# Mutations in a minibinder designed against a DUF192 protein

The target was a DUF192 domain-containing protein from a Geminicoccaceae bacterium. Its site combined hydrophobic helix residues with aromatic, polar and charged residues on nearby strands and loops.

Target sequence: MLILALGLAGGPPAPAPLARESFSTSELWIGTSSTRHRFVVEMADTPARRSQGLMFRESMPIDRGMLFDFGRIQDVAMWMRNTLIPLDMLFINADGTIHHIIVAAEPQTDTTRSSNGKVAAVLELNGHVSELLGISVGDTVYHAMFGNELVHPPGAAAGN

Starting binder, 64 residues: MIKFKILENGFAEIYKDDEFLKNPKRILVEEDGKFYLYNSNFVDEVDSFETLEEAEEFVEMLGV

Here is the predicted structure of the unmutated complex.
């Protein structure tokens, strides 16, 4: 689901199901007070990729997600149009800190969900994952786009 | 006592002595009638079980 709410018209509207973008993947870590969690995320880094998002996906592995890179800091609004699975939406500041979380957005709803302020990115995870892992506002997302990528992260060192 | 509550998407909340367990070391996922137990860092190898009770007993023995 994708709506770009701020002065950026976004890319073309999401087309019929046959028009599909391809997505590169990258590694991302989320650090909490107790541990770090590794995800492999698809990159929604062009208008067309952002418009398509996770539409029509019938499932997604628990350790996967999609990172929406808007290329600049702005207010954003997201929706669940044509999105078949519940998603957590994590709105992320330019420094990688989590600004706002929407838990388990209801599938196939057009209701827009606001970032509640300017953000650099949105990370979509399977619904409830943020709660199940104890991920909270103020936690840090580590990824190259924020300039804070972890070097040789030691998996479970903090979460024993 | 460890109990898993399976959510609509197959992911499980963990309760210890009837309290929701925050920051668990392990996460359970149900898929097609089987149960997969991940380390919460998502790096280490998963364990699998045929029944929910087996998964509950395994985590009970290891500690949360």
């Amino acid at each position: 689901m994708l709506i770009l709410a701020l002065g950026l018209a976004g890319g073309p509207p999401a087309p019929a199901p046959l028009a599909r973008e391809s997505f590169s993947t990258s590694e991302l870590w989320i650090g909490t007070s107790s541990t770090r969690h590794r995800f492999v995320v698809e990159m929604a880094d062009t208008p067309a990729r952002r418009s398509q998002g996770l539409m029509f996906r019938e499932s997604m592995p628990i350790d996967r997600g999609m990172l929406f890179d808007f290329g600049r800091i702005q207010d954003v609004a997201m929706w669940m149009r044509n999105t078949l699975i519940p998603l957590d939406m994590l709105f992320i500041n330019a420094d990688g800190t989590i600004h706002h979380i929407i838990v388990a957005a209801e599938p196939q709803t057009d209701t827009t969900r606001s970032s509640n302020g300017k953000v650099a990115a949105v990370l979509e995870l399977n619904g409830h994952v943020s709660e199940l892992l104890g991920i909270s506002v103020g936690d840090t997302v580590y990824h190259a786009m924020f300039g804070n990528e972890l070097v040789h992260p030691p998996g479970a060192a903090a979460g024993n | 006592m460890i109990k898993f509550k399976i959510l609509e998407n197959g992911f499980a909340e963990i309760y210890k002595d009837d309290e929701f367990l925050k920051n668990p070391k392990r996460i359970l996922v149900e898929e097609d009638g089987k149960f997969y137990l991940y380390n919460s860092n998502f790096v280490d190898e998963v364990d699998s079980f045929e029944t929910l009770e087996e998964a509950e007993e395994f985590v009970e023995m290891l500690g949360v």

All structures and binding outcomes were computed rather than measured. Each candidate was made from, and compared with, the best design so far, called the parent.

## 1. F20K and F42Y

Introduced into the starting binder, F20K and F42Y were a large setback for predicted binding. In the binder's loops, Phe20 had grazed target Glu131, while Phe42 had rested against target Arg38, Phe39, Ile62, Asp63 and Leu133. The candidate had no reliable pose. A hydroxyl may have been hard to accommodate in that partly hydrophobic patch, but the two mutations were not separated.

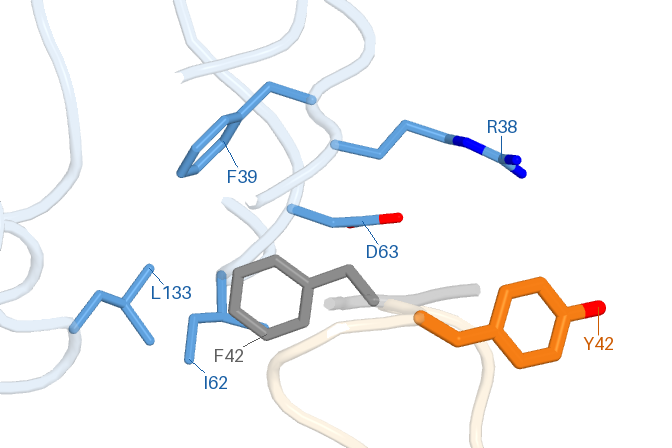
F42Y, with the old side chain in gray, the new one in orange, and target Arg38, Phe39, Ile62, Asp63 and Leu133 in blue. Here and below, any dashes link polar atoms that lie close in one sampled model; some don't hold up in repeat predictions, and the text doesn't count them.

## 2. N41H

One loop mutation, N41H, was made, and predicted binding declined. Binder Asn41 had formed a backbone hydrogen bond with target Arg38 and touched target Gly155. Histidine kept the backbone bond, lost the glycine contact and added hydrogen bonds to target Thr35 and the Arg36 backbone. These new bonds may not have repaid the cost of removing water from polar groups.

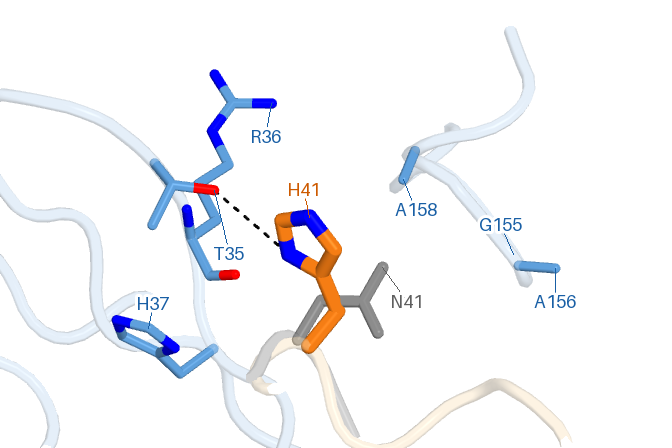
N41H beside target Thr35, Arg36, His37 and Gly155.

## 3. P24E

With P24E, the modelled complex seemed far more loosely bound. Binder Pro24, in a loop, had lightly touched target Leu132, and the glutamate variant could not be placed with confidence. Proline restricts the backbone, so the mutation may have loosened the loop as well as bringing a charge near a hydrophobic side chain.

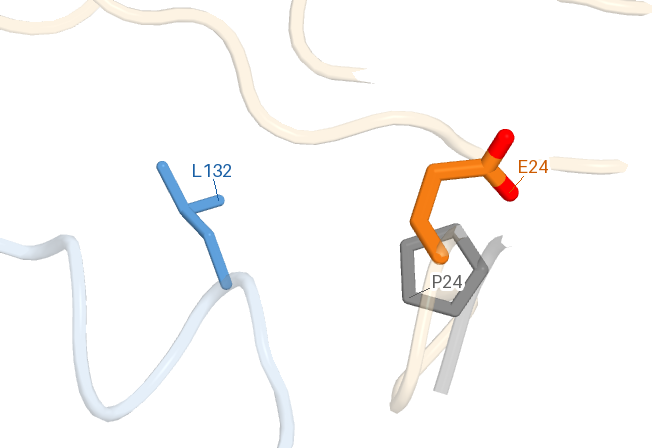
P24E beside target Leu132.

## 4. N9V

Our model estimated that N9V greatly diminished binding. Binder Asn9 had hydrogen-bonded from its loop to the backbone of target Gly127. Valine, whose side chain cannot make that bond, lay against target Pro86 instead, and the bond between binder Asn23 and target Ser34 also disappeared. A nonpolar contact was apparently a poor substitute for these polar anchors.

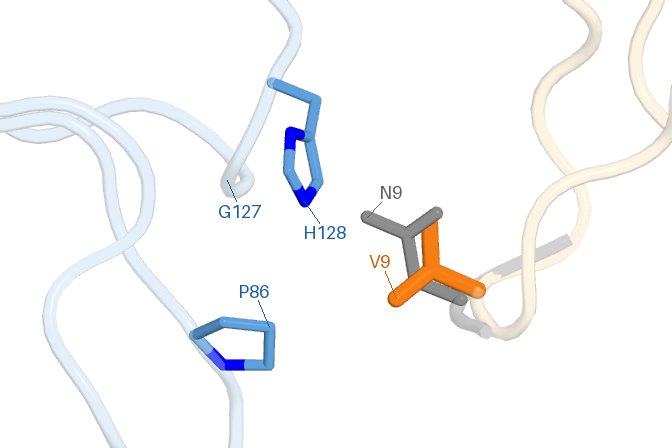
N9V with target Pro86, Gly127 and His128.

## 5. V43F

Introduced into the parent, V43F was an improvement for predicted binding. Binder Val43 had contacted target Trp29 and Arg38 from a loop. Phe43 reached target Arg38, Phe39, Ile62, Asp63 and Leu133, the patch previously occupied by binder Phe42, which left target Phe39 and gained Trp29. Adjacent aromatic rings probably covered this surface more fully than one ring and a valine.

Elsewhere, binder Glu8 gained packing against target His128, while binder Ile27 and Tyr38 lost contact with target Leu133 and Ile62, respectively. This candidate became the parent.

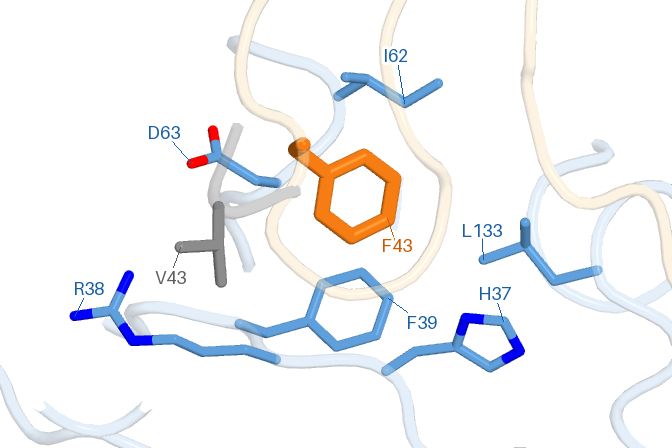
V43F, with the old binder laid onto the new pose, among target His37, Arg38, Phe39, Ile62, Asp63 and Leu133.

## 6. L7G

The mutation L7G was made in the first strand, and predicted binding fell steeply. Binder Leu7 had leaned on target His128 and Leu132, whereas glycine held no stable contact. The pose shifted, and binder Glu8 lost both its hydrogen bond and its packing with target His128. The leucine likely helped position its neighbor, and a flexible glycine may also have weakened the strand.

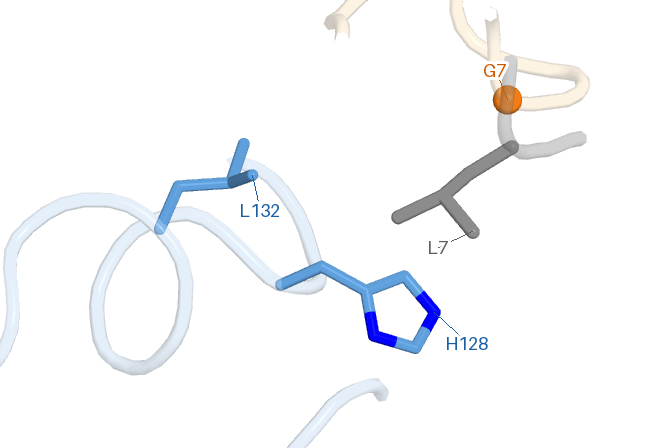
L7G beside target His128 and Leu132.

## 7. F11M and A12D

With F11M and A12D, the predicted complex appeared much more loosely bound. On the binder's second strand, Phe11 had nestled among target Ile62, Asn126, Val129 and Leu132, and Ala12 had just brushed that leucine. No dependable pose emerged. Losing a rigid ring from this mostly nonpolar patch, adding a charge beside it, or both could have been responsible.

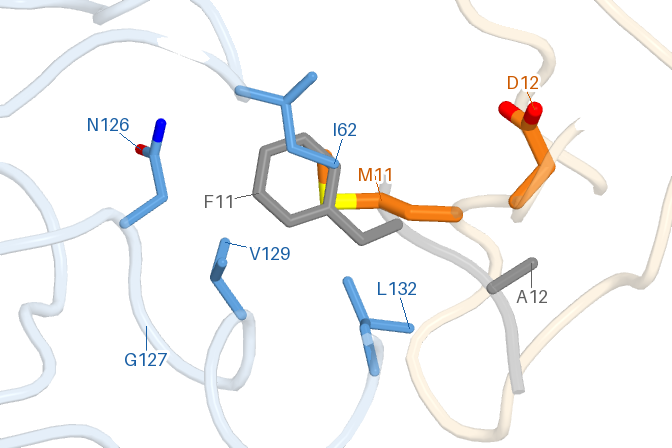
F11M and A12D with target Ile62, Asn126, Gly127, Val129 and Leu132.

## 8. L7Y and I27D

Our model estimated that L7Y and I27D together sharply reduced binding. Binder Leu7 had contacted target His128 and Leu132, and binder Ile27, on the third strand, had contacted target Ile62 and Leu132. The candidate's placement was uncertain. Burying aspartate against these aliphatic residues would probably be costly, although the bulkier tyrosine may also have fitted poorly.

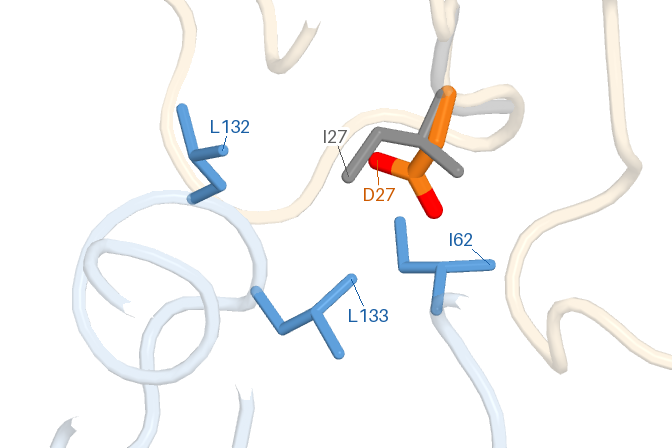
I27D, with the variant laid onto the parent's pose, near target Ile62, Leu132 and Leu133.

## 9. F35Y and N41E

Introduced together, F35Y and N41E improved predicted binding. Binder position 35, on the fourth strand, made no lasting target contact with either side chain. Binder Glu41 retained the backbone hydrogen bond to target Arg38, added packing against target Trp29 and Arg36, and formed a salt bridge with Arg36.

Glutamate's greater reach and complementary charge offered a plausible explanation, but an indirect contribution from F35Y could not be excluded. Both mutations joined V43F in the new parent.

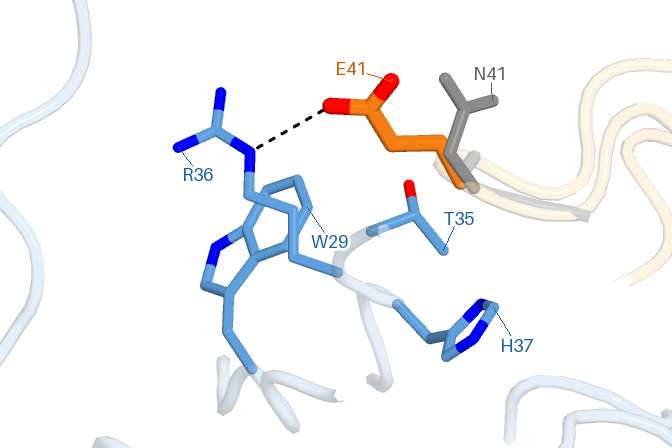
N41E with target Trp29, Thr35, Arg36 and His37.

## 10. F20I and N23M

Two loop mutations, F20I and N23M, were made, and the result was a large decline in predicted binding. Binder Phe20 had only skimmed target Glu131, but binder Asn23 had both packed against and hydrogen-bonded to target Ser34. The candidate yielded no trustworthy pose. Methionine's inability to replace that bond was a possible cause, though its effect was not isolated.

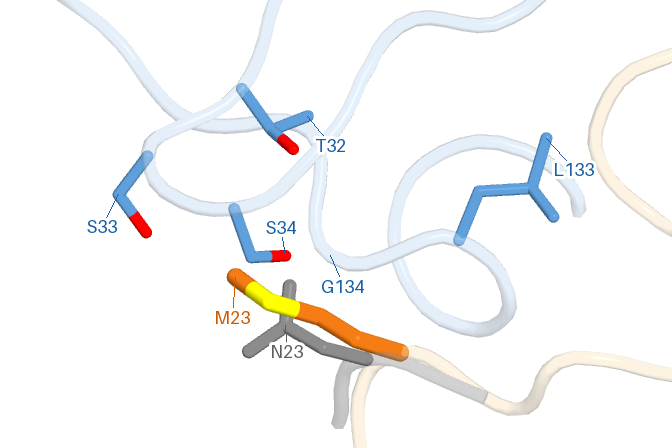
N23M near target Thr32, Ser33, Ser34, Leu133 and Gly134.

## 11. V29M and M61K

With V29M and M61K, the modelled complex seemed about as tightly bound as before. Binder Val29, on the third strand, had touched target Ile62, and methionine gave up that contact. Position 61, in the binder's helix, had no steady contact in either form. Binder Asn9, Phe20 and Phe43 gained contacts with target Pro86, Leu132 and His37, respectively, perhaps offsetting the loss. The parent was retained.

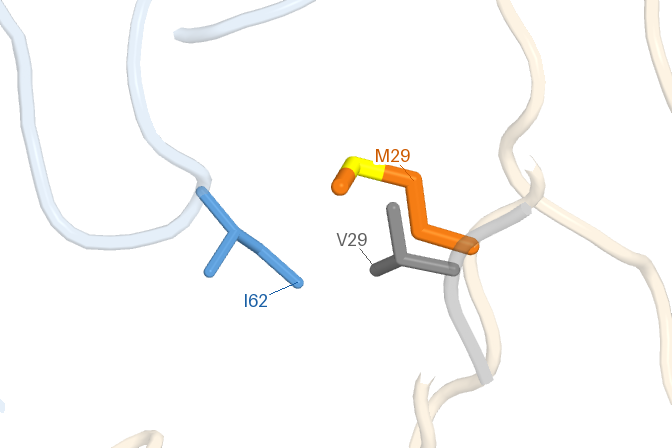
V29M beside target Ile62.

## 12. V46I

Our model estimated that V46I left binding essentially unchanged. Neither valine nor isoleucine at this position on the binder's fifth strand engaged the target consistently. Both are hydrophobic, beta-branched residues suited to strands, which may explain the tolerance in this parent. The mutation was not carried forward.

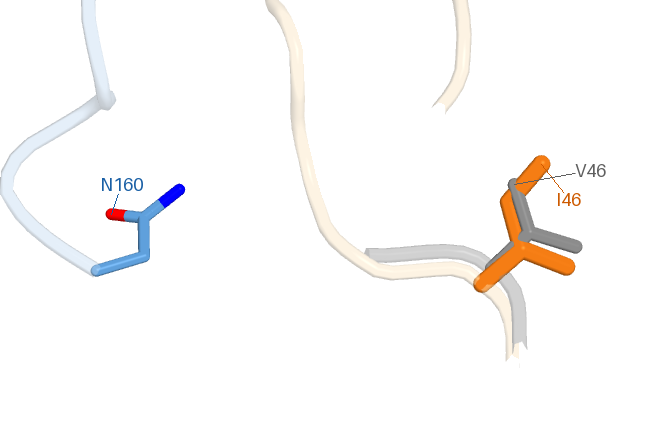
V46I with target Asn160.

## 13. V29M and V46I

Introduced as a pair, V29M and V46I were a major setback for predicted binding. Binder Met29 again lacked valine's contact with target Ile62, and binder Ile46 again formed no persistent contact. Each mutation had appeared in a neutral candidate, and the contacts did not explain why the combination fared so badly.

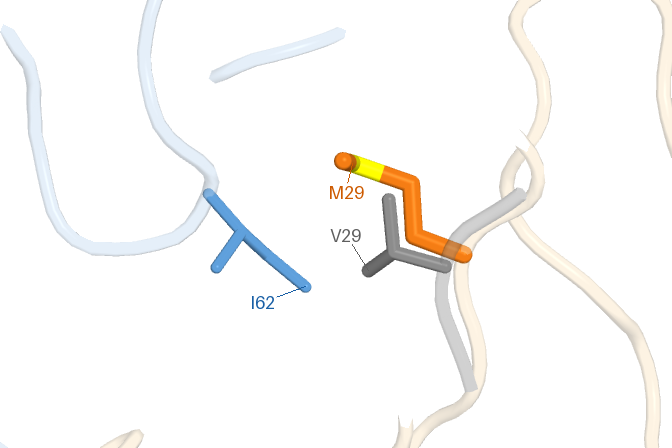
V29M shown with target Ile62.

## 14. A12E

A single mutation, A12E, was made, and predicted binding dropped sharply. Binder Ala12 had made only marginal contact with target Leu132, yet the variant had no reliable pose. A larger, charged residue may have disturbed the binder's fold or its approach to the target. This suggested that A12D could have contributed to the decline of candidate 7.

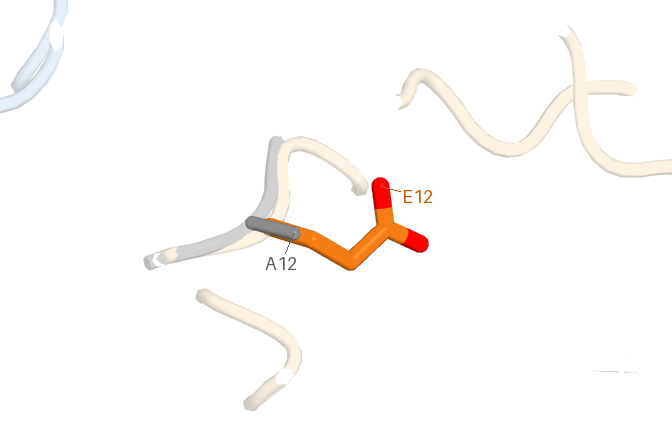
A12E, with no target residue close enough to be drawn.

## 15. R26Y and M61K

With R26Y and M61K, the predicted complex appeared about as tightly bound as the parent's. Binder Arg26, on the third strand, had grazed target Asn160, and neither new side chain held a target contact. Binder Ile27 exchanged target Ile62 for Leu133, one aliphatic partner for another. The mutated positions seemed peripheral to the interface, and the parent was kept.

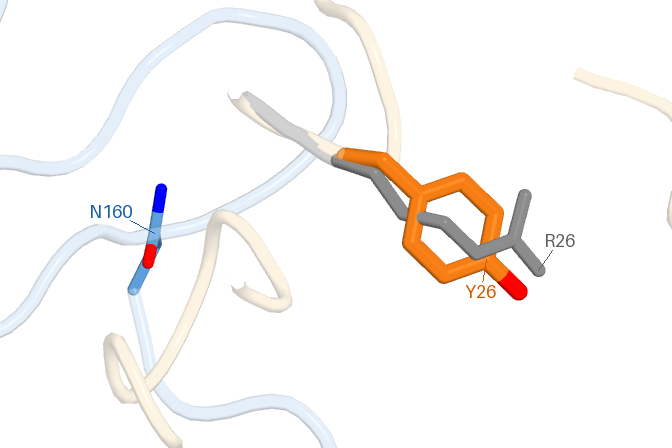
R26Y near target Asn160.

## 16. E41M

Our model estimated that E41M did not appreciably change binding. Binder Met41 lost the salt bridge and packing with target Arg36 but preserved the contact with target Trp29 and the backbone bond to Arg38. The salt bridge therefore appeared dispensable. Reaching the tryptophan, which glutamate and methionine did and asparagine and histidine had not, may have mattered more. Glu41 stayed in the binder.

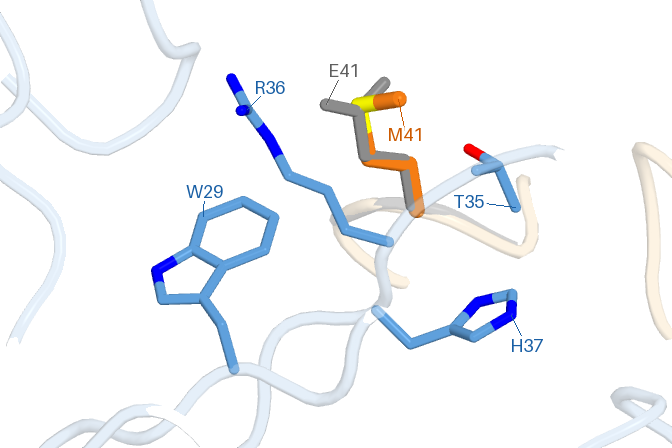
E41M with target Trp29, Thr35, Arg36 and His37.

## Final design and interface preferences

The best design was candidate 9, carrying F35Y, N41E and V43F. Its predicted binding was far better than that of the starting binder, and its interface was modelled with confidence.

Final sequence: MIKFKILENGFAEIYKDDEFLKNPKRILVEEDGKYYLYNSEFFDEVDSFETLEEAEEFVEMLGV

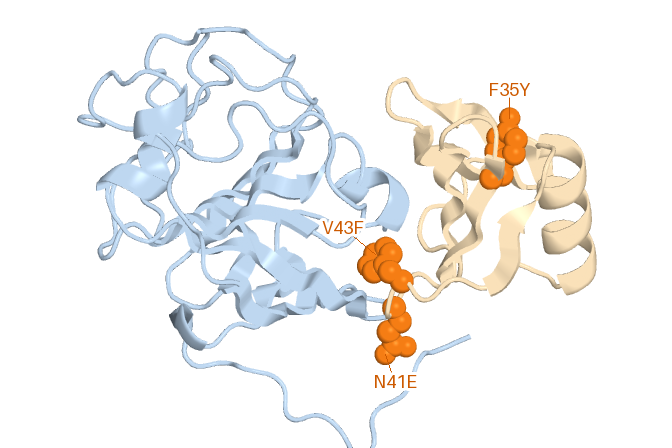
The final complex, with the target in pale blue, the binder in pale orange and the side chains that differ from the start as orange spheres.

The predictions favored hydrophobic coverage of target Ile62, Leu132 and their neighbors, supplied by binder Leu7, Phe11, Pro24, Ile27 and Val29. They also favored phenylalanines at binder positions 42 and 43, the first against target Trp29 and Arg38 and the second extending to target Phe39, Ile62 and Leu133. At binder position 41, a long side chain that reached target Trp29 suited the site, charged or not, alongside the backbone bond to target Arg38. Polar binder residues Glu8, Asn9 and Asn23 provided hydrogen bonds to target His128, Gly127 and Ser34, respectively.

The predictions disfavored glycine at binder position 7, valine at 9, glutamate at 12 or 24, and histidine at 41. The evidence against L7Y, F11M, A12D, F20K, F20I, N23M, I27D and F42Y was less direct, since each appeared only in a pair. They also disfavored combining V29M with V46I, a warning that mutations tolerated in separate designs need checking together.